Antibody side chains at the surface of a prophage antirepressor

An arginine projects from a short helix of the target, a prophage antirepressor from Bacillota, offering a binder both a charged tip and a long stem to pack against. The binder examined here is an antibody Fv. All structures and changes in binding described below are computed, and none has been measured.

Target sequence: MIKQIFNEKEIRFIEKDGEYWAVASDVAKALGYSHTPHMARLLDVSEKDVHNVDTLRGKQKAVIISEVGIYEAIWNSRREEAEEFKQWVKQVIKEYAKQRVLKVMKRSEC

Starting Fv: VH: DVQLVESGGGLVQPGGSRKLSCAASGFTSGLDNMHWVRQAPEMGLEWVAYIKGSGGPTYYGDTVKGRFTISRDNPKNTLFLQMTSLRSEDTAMYYCARSSYGNPPIDNEIAYWGQGTSVTVSS VL: NIMLTQSPSSLAVSAGERVTMSCKSTQSLQLSGLDINYLAWYQQKPGQSPKLLIYWASNRDSGVPDRFTGSGSGTDFTLTINSVQPEDLAVYYCHQSDDLWTFGGGTKLEIK

The predicted pose of the binder on its target:
């Protein structure tokens, strides 16, 4: 589980099948949705899943959403925070993609 | 030691006004998403109002819409319910309630409840 | 608006017996494509505030005894107490959090 900070809000990311998925409640908070079930209903079944997350009260089931699911939630949000969140997610993905390119380039130099 | 403590209840005449308060303590993330839930004597639970952690949006049950206003003072960890145009059917125990403790992945259930404050609307 | 109907309205059993109570919703509470149902069960003992027992239809809240089991999906849900204890005297409410928040009418459990 990887934690990233957006405007002092913690967004929890889970690695699943080589991709990063975000905890739905963290995304809903960042995007200003009224509550998480409203946001989750907007997403395709392929964009959401169930995962156990460590909490102060022990492990709890959580809805997680894929990268595509995050972008879908952003497109459906009309909050000012949504635009800032979108730019932040783009930057995070760009940095991750940059790291993968550097690894491939190092391997090909051999 | 987490606590939610309601206050401000009492006897009020029909058509009157009353402001309830709920003080939160022991929560590391302050108030978070908050609810008011009420229970008339010998009756079931009725959801009254909701306010998001940031202070909006707000939602109200149909029976109180237009008469009640939920608000919060995040620096003081205090939740309010301003009630106006009170009716006899508003007589109830009013509970302050919080969706979660800390930053859990489950934020849509009502996990913590105060002890309630009683409001009686009677002439 | 989502409405919840609980049955029976009351029942009485002896300690050690198995109890089952029902909650029915006017529309599905299931998150499409996942086994997540936005239904909770609350226990309210005499003179006390409600306490969360079960969230998302089948998950026990922290500290809730194993004898409490939630089940069901879509529109039909059940709370089961496998071996009722004297301290289980309470009213049990179901609750939905799919669209706004709604409580059922409650089921009163008495111990003979």
């Amino acid at each position: 589980m990887i934690k990233q900070i957006f405007n002092e809000k913690e967004i929890r990311f889970i690695e699943k099948d080589g991709e990063y998925w975000a905890v739905a409640s963290d995304v809903a908070k960042a995007l200003g949705y009224s509550h998480t079930p409203h946001m989750a209903r907007l997403l395709d079944v392929s964009e959401k899943d169930v995962h156990n997350v460590d909490t102060l009260r022990g492990k709890q089931k959580a809805v997680i959403i894929s990268e595509v699911g995050i972008y879908e939630a952003i497109w459906n949000s009309r909050r000012e925070e949504a635009e800032e969140f979108k730019q932040w997610v783009k930057q995070v993905i760009k940095e991750y993609a940059k790291q993968r390119v550097l690894k491939v380039m190092k391997r090909s130099e051999c | 030691d987490v606590q939610l403590v309601e206050s401000g209840g009492g006897l009020v005449q029909p058509g009157g006004s009353r402001k309830l308060s709920c003080a939160a303590s022991g929560f590391t993330s302050g108030l978070d998403n908050m609810h008011w839930v009420r229970q008339a004597p010998e009756m079931g639970l009725e959801w009254v109002a909701y306010i998001k952690g940031s202070g909006g949006p707000t939602y109200y049950g149909d029976t109180v819409k237009g008469r009640f206003t939920i608000s919060r003072d995040n620096p003081k960890n205090t939740l309010f319910l301003q009630m106006t145009s009170l009716r006899s059917e508003d007589t109830a125990m009013y509970y302050c309630a919080r969706s979660s403790y800390g930053n859990p992945p489950i934020d849509n259930e009502i996990a913590y409840w105060g002890q309630g404050t009683s409001v009686t609307v009677s002439s | 608006n989502i409405m919840l109907t609980q049955s029976p309205s009351s029942l009485a059993v002896s300690a050690g017996e198995r109890v089952t109570m029902s909650c029915k919703s006017t529309q599905s509470l299931q998150l499409s494509g996942l086994d997540i149902n936005y239904l909770a069960w609350y226990q309210q003992k005499p003179g006390q505030s409600p306490k969360l027992l079960i969230y998302w239809a089948s998950n026990r809240d922290s500290g809730v005894p194993d004898r409490f089991t939630g089940s069901g999906s879509g529109t039909d849900f059940t709370l089961t107490i496998n071996s009722v204890q004297p301290e289980d005297l309470a009213v049990y409410y179901c609750h939905q959090s799919d669209d706004l928040w709604t409580f059922g009418g409650g089921t009163k459990l008495e111990i003979k």

Numbering runs sequentially along each chain, and binder residues are labelled heavy or light. In the starting model, target Arg41 pairs with light Asp98, while CDR-L1 covers target Lys48 to Val50. CDR-H2 meets the target loop around Ser34, and CDR-H3 reaches target Arg12, Ser25 and Thr36. Each variant is compared with its parent, the best design at that point.

Combining heavy p.Tyr112Met with light p.Tyr38Ser and p.Tyr55Glu leaves the Fv a far weaker predicted binder. In the parent, light Tyr38 of CDR-L1 rests on target Pro37, whereas heavy Tyr112 of CDR-H3 and light Tyr55 of the framework only graze the target. Serine cannot reproduce the packing of an aromatic ring on proline, which is a plausible cost. The variant has no reliable modelled position, however, and the three effects cannot be separated.

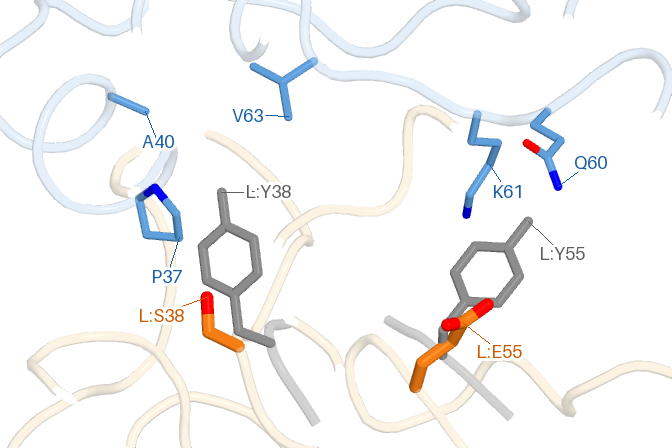
Light p.Tyr38Ser and p.Tyr55Glu are shown near target Pro37, Gln60 and Lys61, with old side chains in gray, new ones in orange and target residues in blue. The close-ups each come from a single predicted structure, whose polar contacts are dashed; a bond that most other predictions lack is treated as absent in the text.

Evaluated together, heavy p.Tyr50Leu, heavy p.Asp107Ser and light p.Ser32Tyr hurt predicted binding severely. Each original residue makes a hydrogen bond: heavy Tyr50 of CDR-H2 to the backbone of target Ser34, heavy Asp107 of CDR-H3 to target Thr36, and light Ser32 of CDR-L1, through its backbone, to target Lys48. Leucine lacks the tyrosine hydroxyl and serine has less reach than aspartate, so lost polar anchors may be responsible, although the new arrangement is too uncertain to inspect.

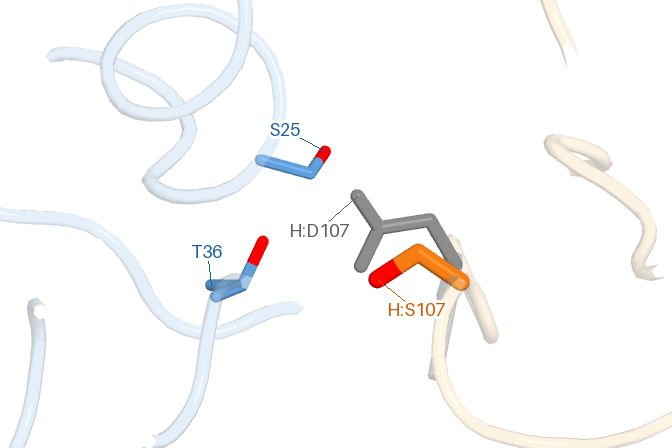
Heavy p.Asp107Ser is shown beside target Ser25 and Thr36, with the variant laid onto the parent's pose.

The heavy p.Asn103Asp variant is predicted to bind the target less well. This CDR-H3 asparagine bonds to target Arg12 through its backbone, which aspartate could in principle also do. The added negative charge may be unwelcome near target Glu10 and Asp26, but no dependable model of the complex is available to support that inference.

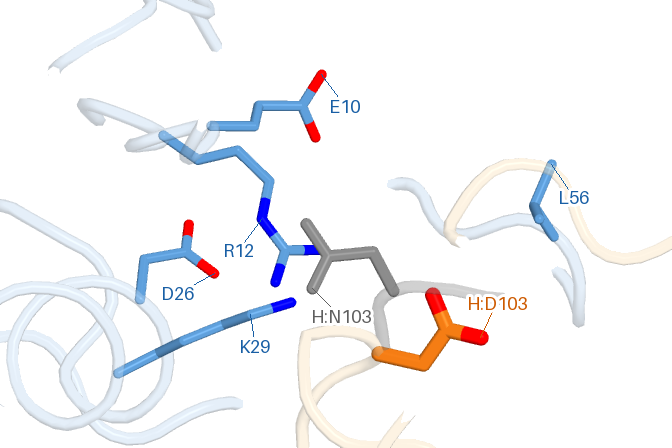
Heavy p.Asn103Asp is shown among target Glu10, Arg12, Asp26 and Lys29.

What light p.Leu34Ile does is leave predicted binding about as it was. The CDR-L1 leucine lies across target Lys48, Asp49 and Val50, while isoleucine, which branches closer to the backbone, retains only the lysine. The position appears to tolerate this smaller hydrophobic footprint, but with no gain the leucine stays.

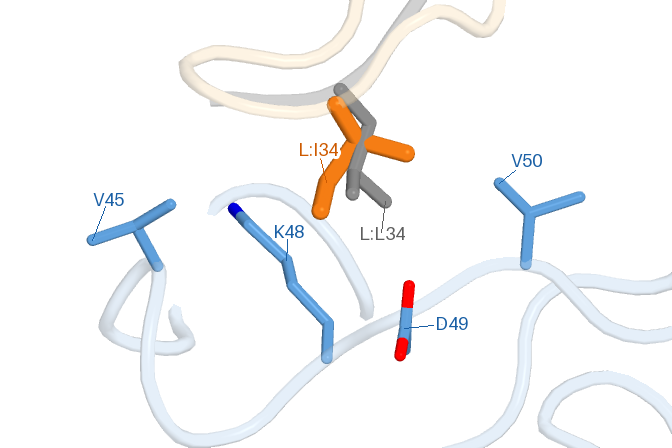
Light p.Leu34Ile is shown against target Lys48, Asp49 and Val50.

Light p.Ile36Phe leaves the Fv a much weaker binder in the prediction. Isoleucine at this CDR-L1 position sits against target Val50, a match of two compact aliphatic groups. Phenylalanine is also hydrophobic, so the likely difficulty is fitting its larger, rigid ring, though the variant cannot be placed on the target with any certainty.

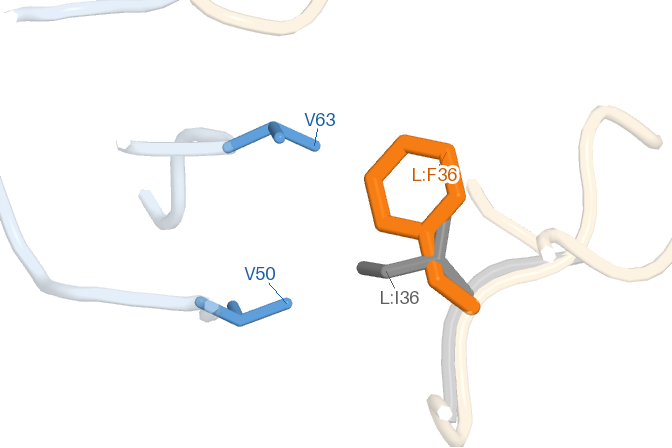
Light p.Ile36Phe is shown beside target Val50 and Val63.

When heavy p.Asn103Thr is evaluated with light p.Asp98Tyr and p.Trp101Tyr, the set neither helps nor hurts computed binding. Heavy Thr103 loses the backbone bond to target Arg12 and merely brushes target Arg57. In CDR-L3, light Tyr98 exchanges the salt bridge to target Arg41 for packing and keeps its backbone bond, while light Tyr101 takes over from tryptophan on target His35. The changes may each be neutral or may cancel, and the set is not retained.

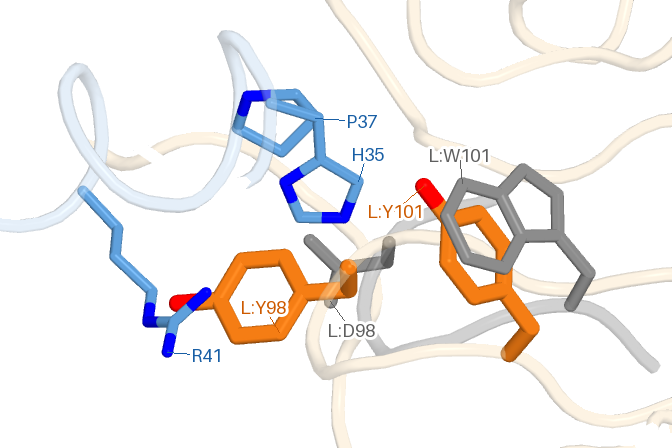
Light p.Asp98Tyr and p.Trp101Tyr are shown with target His35, Pro37 and Arg41.

The variant carrying heavy p.Asn103Glu with light p.Tyr38Ile and p.Asp98Trp is expected to bind far worse. It puts an acid at heavy position 103, removes the ring that covers target Pro37, and replaces the salt-bridge partner of target Arg41 with a bulky indole. The first two changes echo earlier losses, but without a trustworthy structure or separate tests none can be singled out.

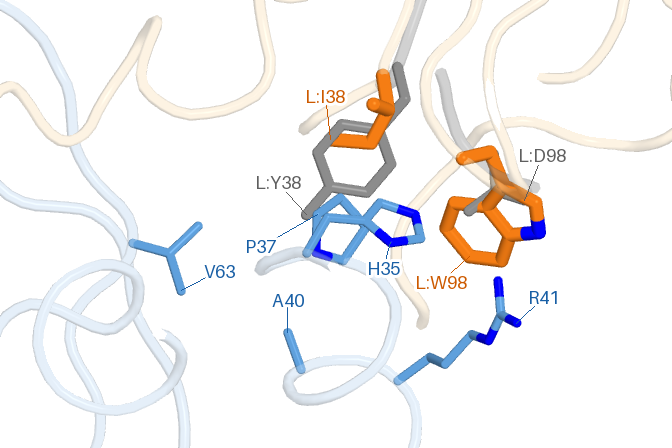
Light p.Asp98Trp and p.Tyr38Ile are shown near target His35, Pro37 and Arg41.

The effect of light p.Gly33Thr is to reduce predicted binding. Either residue only skims target Val45, but neighbouring light Ser32 now bonds to target Lys48 through its side chain instead of its backbone. Glycine permits conformations that a branched residue resists, so the substitution may distort this turn of CDR-L1.

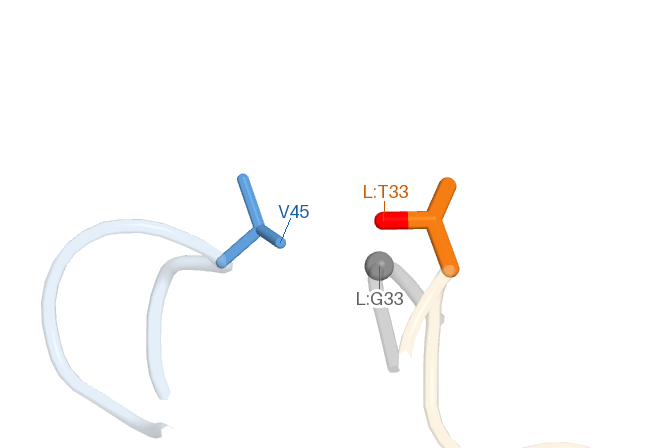
Light p.Gly33Thr is shown next to target Val45.

Light p.Leu100His leaves the Fv an about equally good predicted binder. Both side chains make only glancing contact with target His35, which suggests that this CDR-L3 position contributes little. The starting design remains the parent.

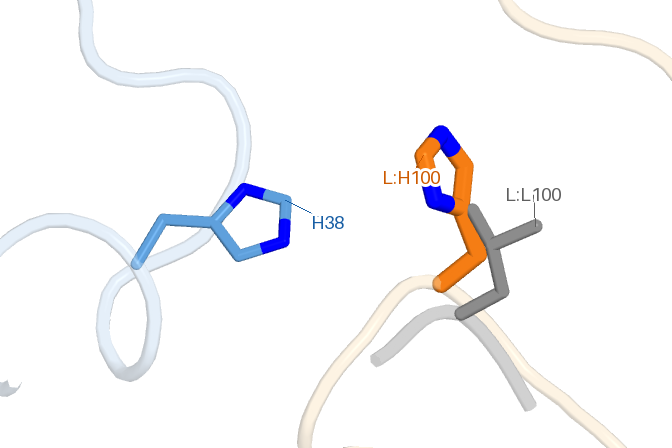
Light p.Leu100His is shown near target His38.

Evaluated as a group, heavy p.Lys52Arg, p.Pro57Gln and p.Gly102Asp help predicted binding. In CDR-H2, heavy Lys52 lies against target Gly32 and bonds to the backbone of target Tyr33, whereas the arginine settles on target Ser34. Heavy Gln57 just reaches target Gly32, where proline had no stable contact, and heavy position 102 in CDR-H3 has none before or after. These modest shifts do not clearly explain the gain, and all three substitutions pass into the new parent together.

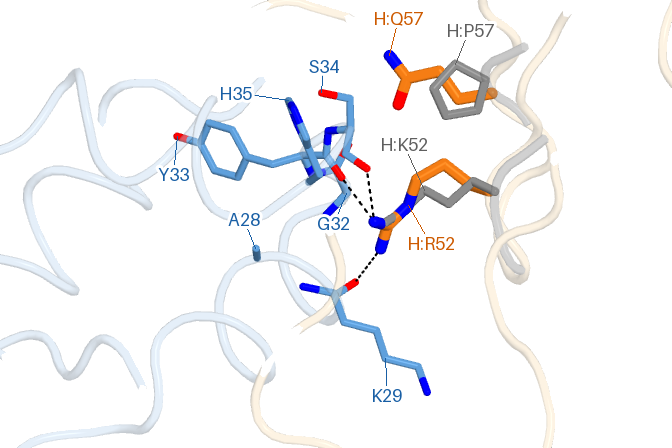
Heavy p.Lys52Arg and p.Pro57Gln are shown along target Gly32, Tyr33 and Ser34.

On this background, the heavy p.Asn103His variant is predicted to bind worse. Histidine gives up the backbone bond to target Arg12, packs against target Arg57 and Gln60, and bonds to the latter. Other CDR-H3 contacts rearrange, while heavy Tyr50 and Arg52 lose their packing on target Ser34. New contacts in one loop may thus come at the expense of another, and asparagine is kept.

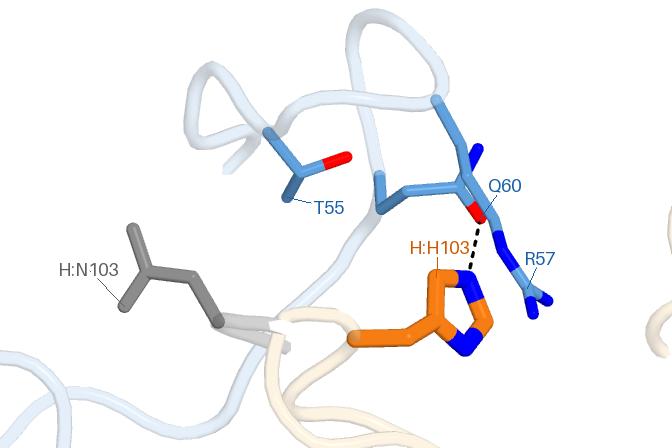
Heavy p.Asn103His is shown with target Thr55, Arg57 and Gln60, with the parent laid onto the variant's pose.

What light p.Asp98Tyr does on its own is strengthen predicted binding. Tyrosine preserves the backbone bond to target Arg41 and replaces the salt bridge with packing, and adjacent light Asp99 now also leans on that arginine. An aromatic ring suits the arginine's stem and flat guanidinium group, which may outweigh the loss of the heavy Asn103 bond to target Arg12 and the light Asp61 salt bridge to target Arg57. Its earlier companions, or the earlier parent, may have masked this benefit. The substitution is carried forward.

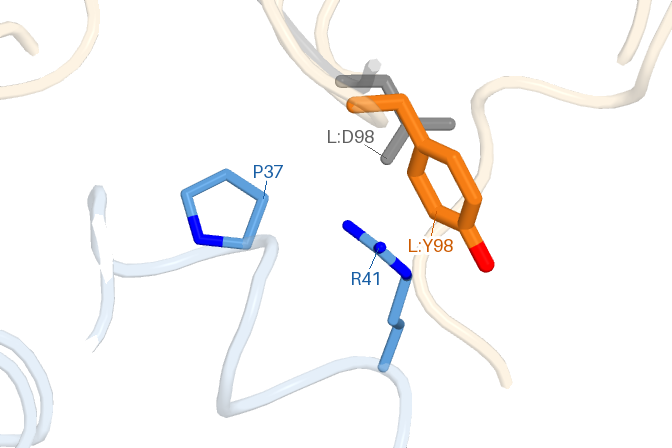
Light p.Asp98Tyr is shown beside target Pro37 and Arg41.

Light p.Ser32Arg leaves a binder of much the same predicted strength. Arginine keeps the backbone bond to target Lys48, adds a bond to the backbone of target Leu43 and rests on target Val45, with further polar contacts appearing elsewhere. It also brings a positive charge close to target Lys48, which may offset these additions. Serine stays in the parent.

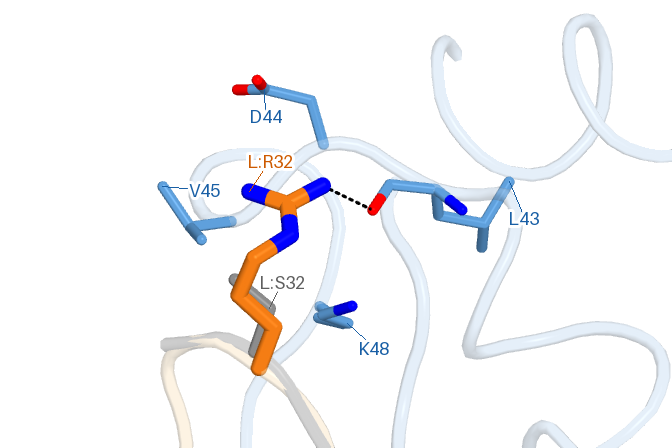
Light p.Ser32Arg is shown among target Leu43, Val45 and Lys48.

On evaluation, heavy p.Tyr59Asp neither helps nor hurts modelled binding. The CDR-H2 tyrosine packs against target Ser34, which the shorter aspartate scarcely reaches. Heavy Gln57 moves onto that serine and heavy Tyr101 gains contact with target Leu56 and Arg57, perhaps in compensation. The parent is unchanged.

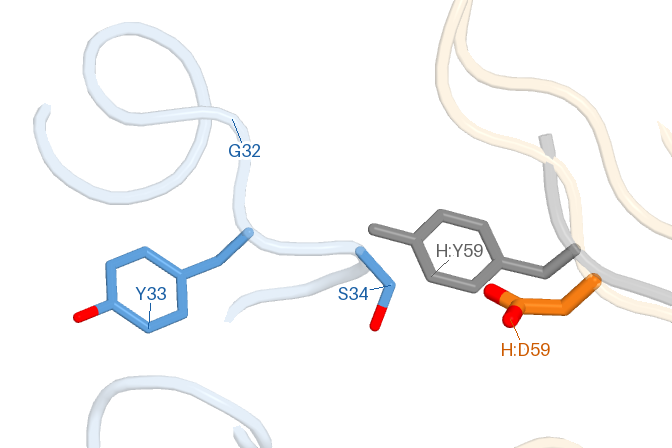
Heavy p.Tyr59Asp is shown beside target Gly32, Tyr33 and Ser34.

The heavy p.Ser100Trp variant is predicted to bind the target better, and it is adopted. Like serine, tryptophan at this CDR-H3 position only grazes target Arg57, so direct contact does not explain the result. In CDR-H2, heavy Arg52 trades its contacts with target Lys29 and Gly32 for bonds to the backbone of target Ala28 and Ser34, and heavy Gln57 bonds to the backbone of target Gly32. The large ring may act indirectly, by altering how the heavy-chain loops are seated.

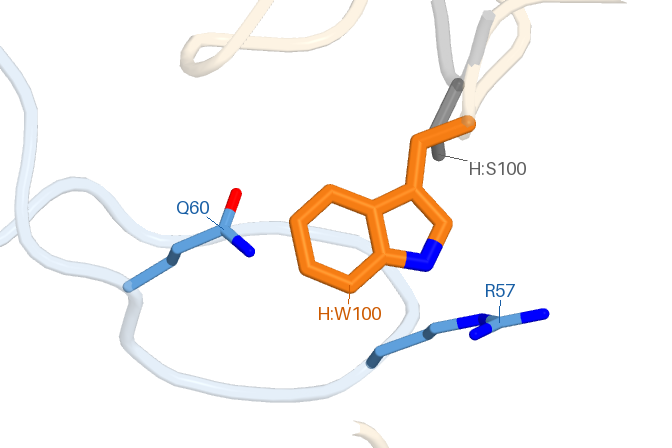
Heavy p.Ser100Trp is shown near target Arg57 and Gln60.

The best design overall carries heavy p.Lys52Arg, p.Pro57Gln, p.Ser100Trp and p.Gly102Asp with light p.Asp98Tyr. It is predicted to bind far better than the starting Fv, and its interface is modelled with confidence.

Final Fv: VH: DVQLVESGGGLVQPGGSRKLSCAASGFTSGLDNMHWVRQAPEMGLEWVAYIRGSGGQTYYGDTVKGRFTISRDNPKNTLFLQMTSLRSEDTAMYYCARSWYDNPPIDNEIAYWGQGTSVTVSS VL: NIMLTQSPSSLAVSAGERVTMSCKSTQSLQLSGLDINYLAWYQQKPGQSPKLLIYWASNRDSGVPDRFTGSGSGTDFTLTINSVQPEDLAVYYCHQSYDLWTFGGGTKLEIK

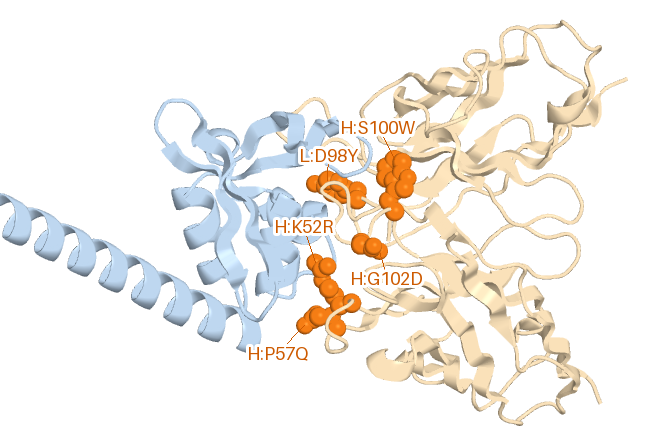
The final complex is shown with the target in pale blue, the binder in pale orange and the side chains that differ from the start as orange spheres.

On the light chain, the predictions favor close packing. Tyrosine at position 98 suits target Arg41 better than aspartate does, and light Asp99 supplies a salt bridge in the final model. Aromatic light Tyr38 and Trp101 cover target Pro37 and His35, while aliphatic light Leu31, Leu34 and Ile36 fit the patch around target Lys48 and Val50. On the heavy chain, the favored design offers hydrogen-bond donors from Tyr50, Arg52 and Gln57 to the target backbone between Ala28 and Ser34. It also keeps heavy Asp107 on target Thr36 and neutral heavy Asn103 bonded to target Glu10 and Arg12, with tryptophan at heavy position 100. Several of these roles rest on modelled contacts and have not been tested singly.

The predictions argue against a bulky ring at light position 36, threonine in place of light Gly33, and an acid or histidine at heavy position 103. Replacing light Tyr38, heavy Tyr50 or heavy Asp107 also appears risky, although that evidence comes only from combined substitutions.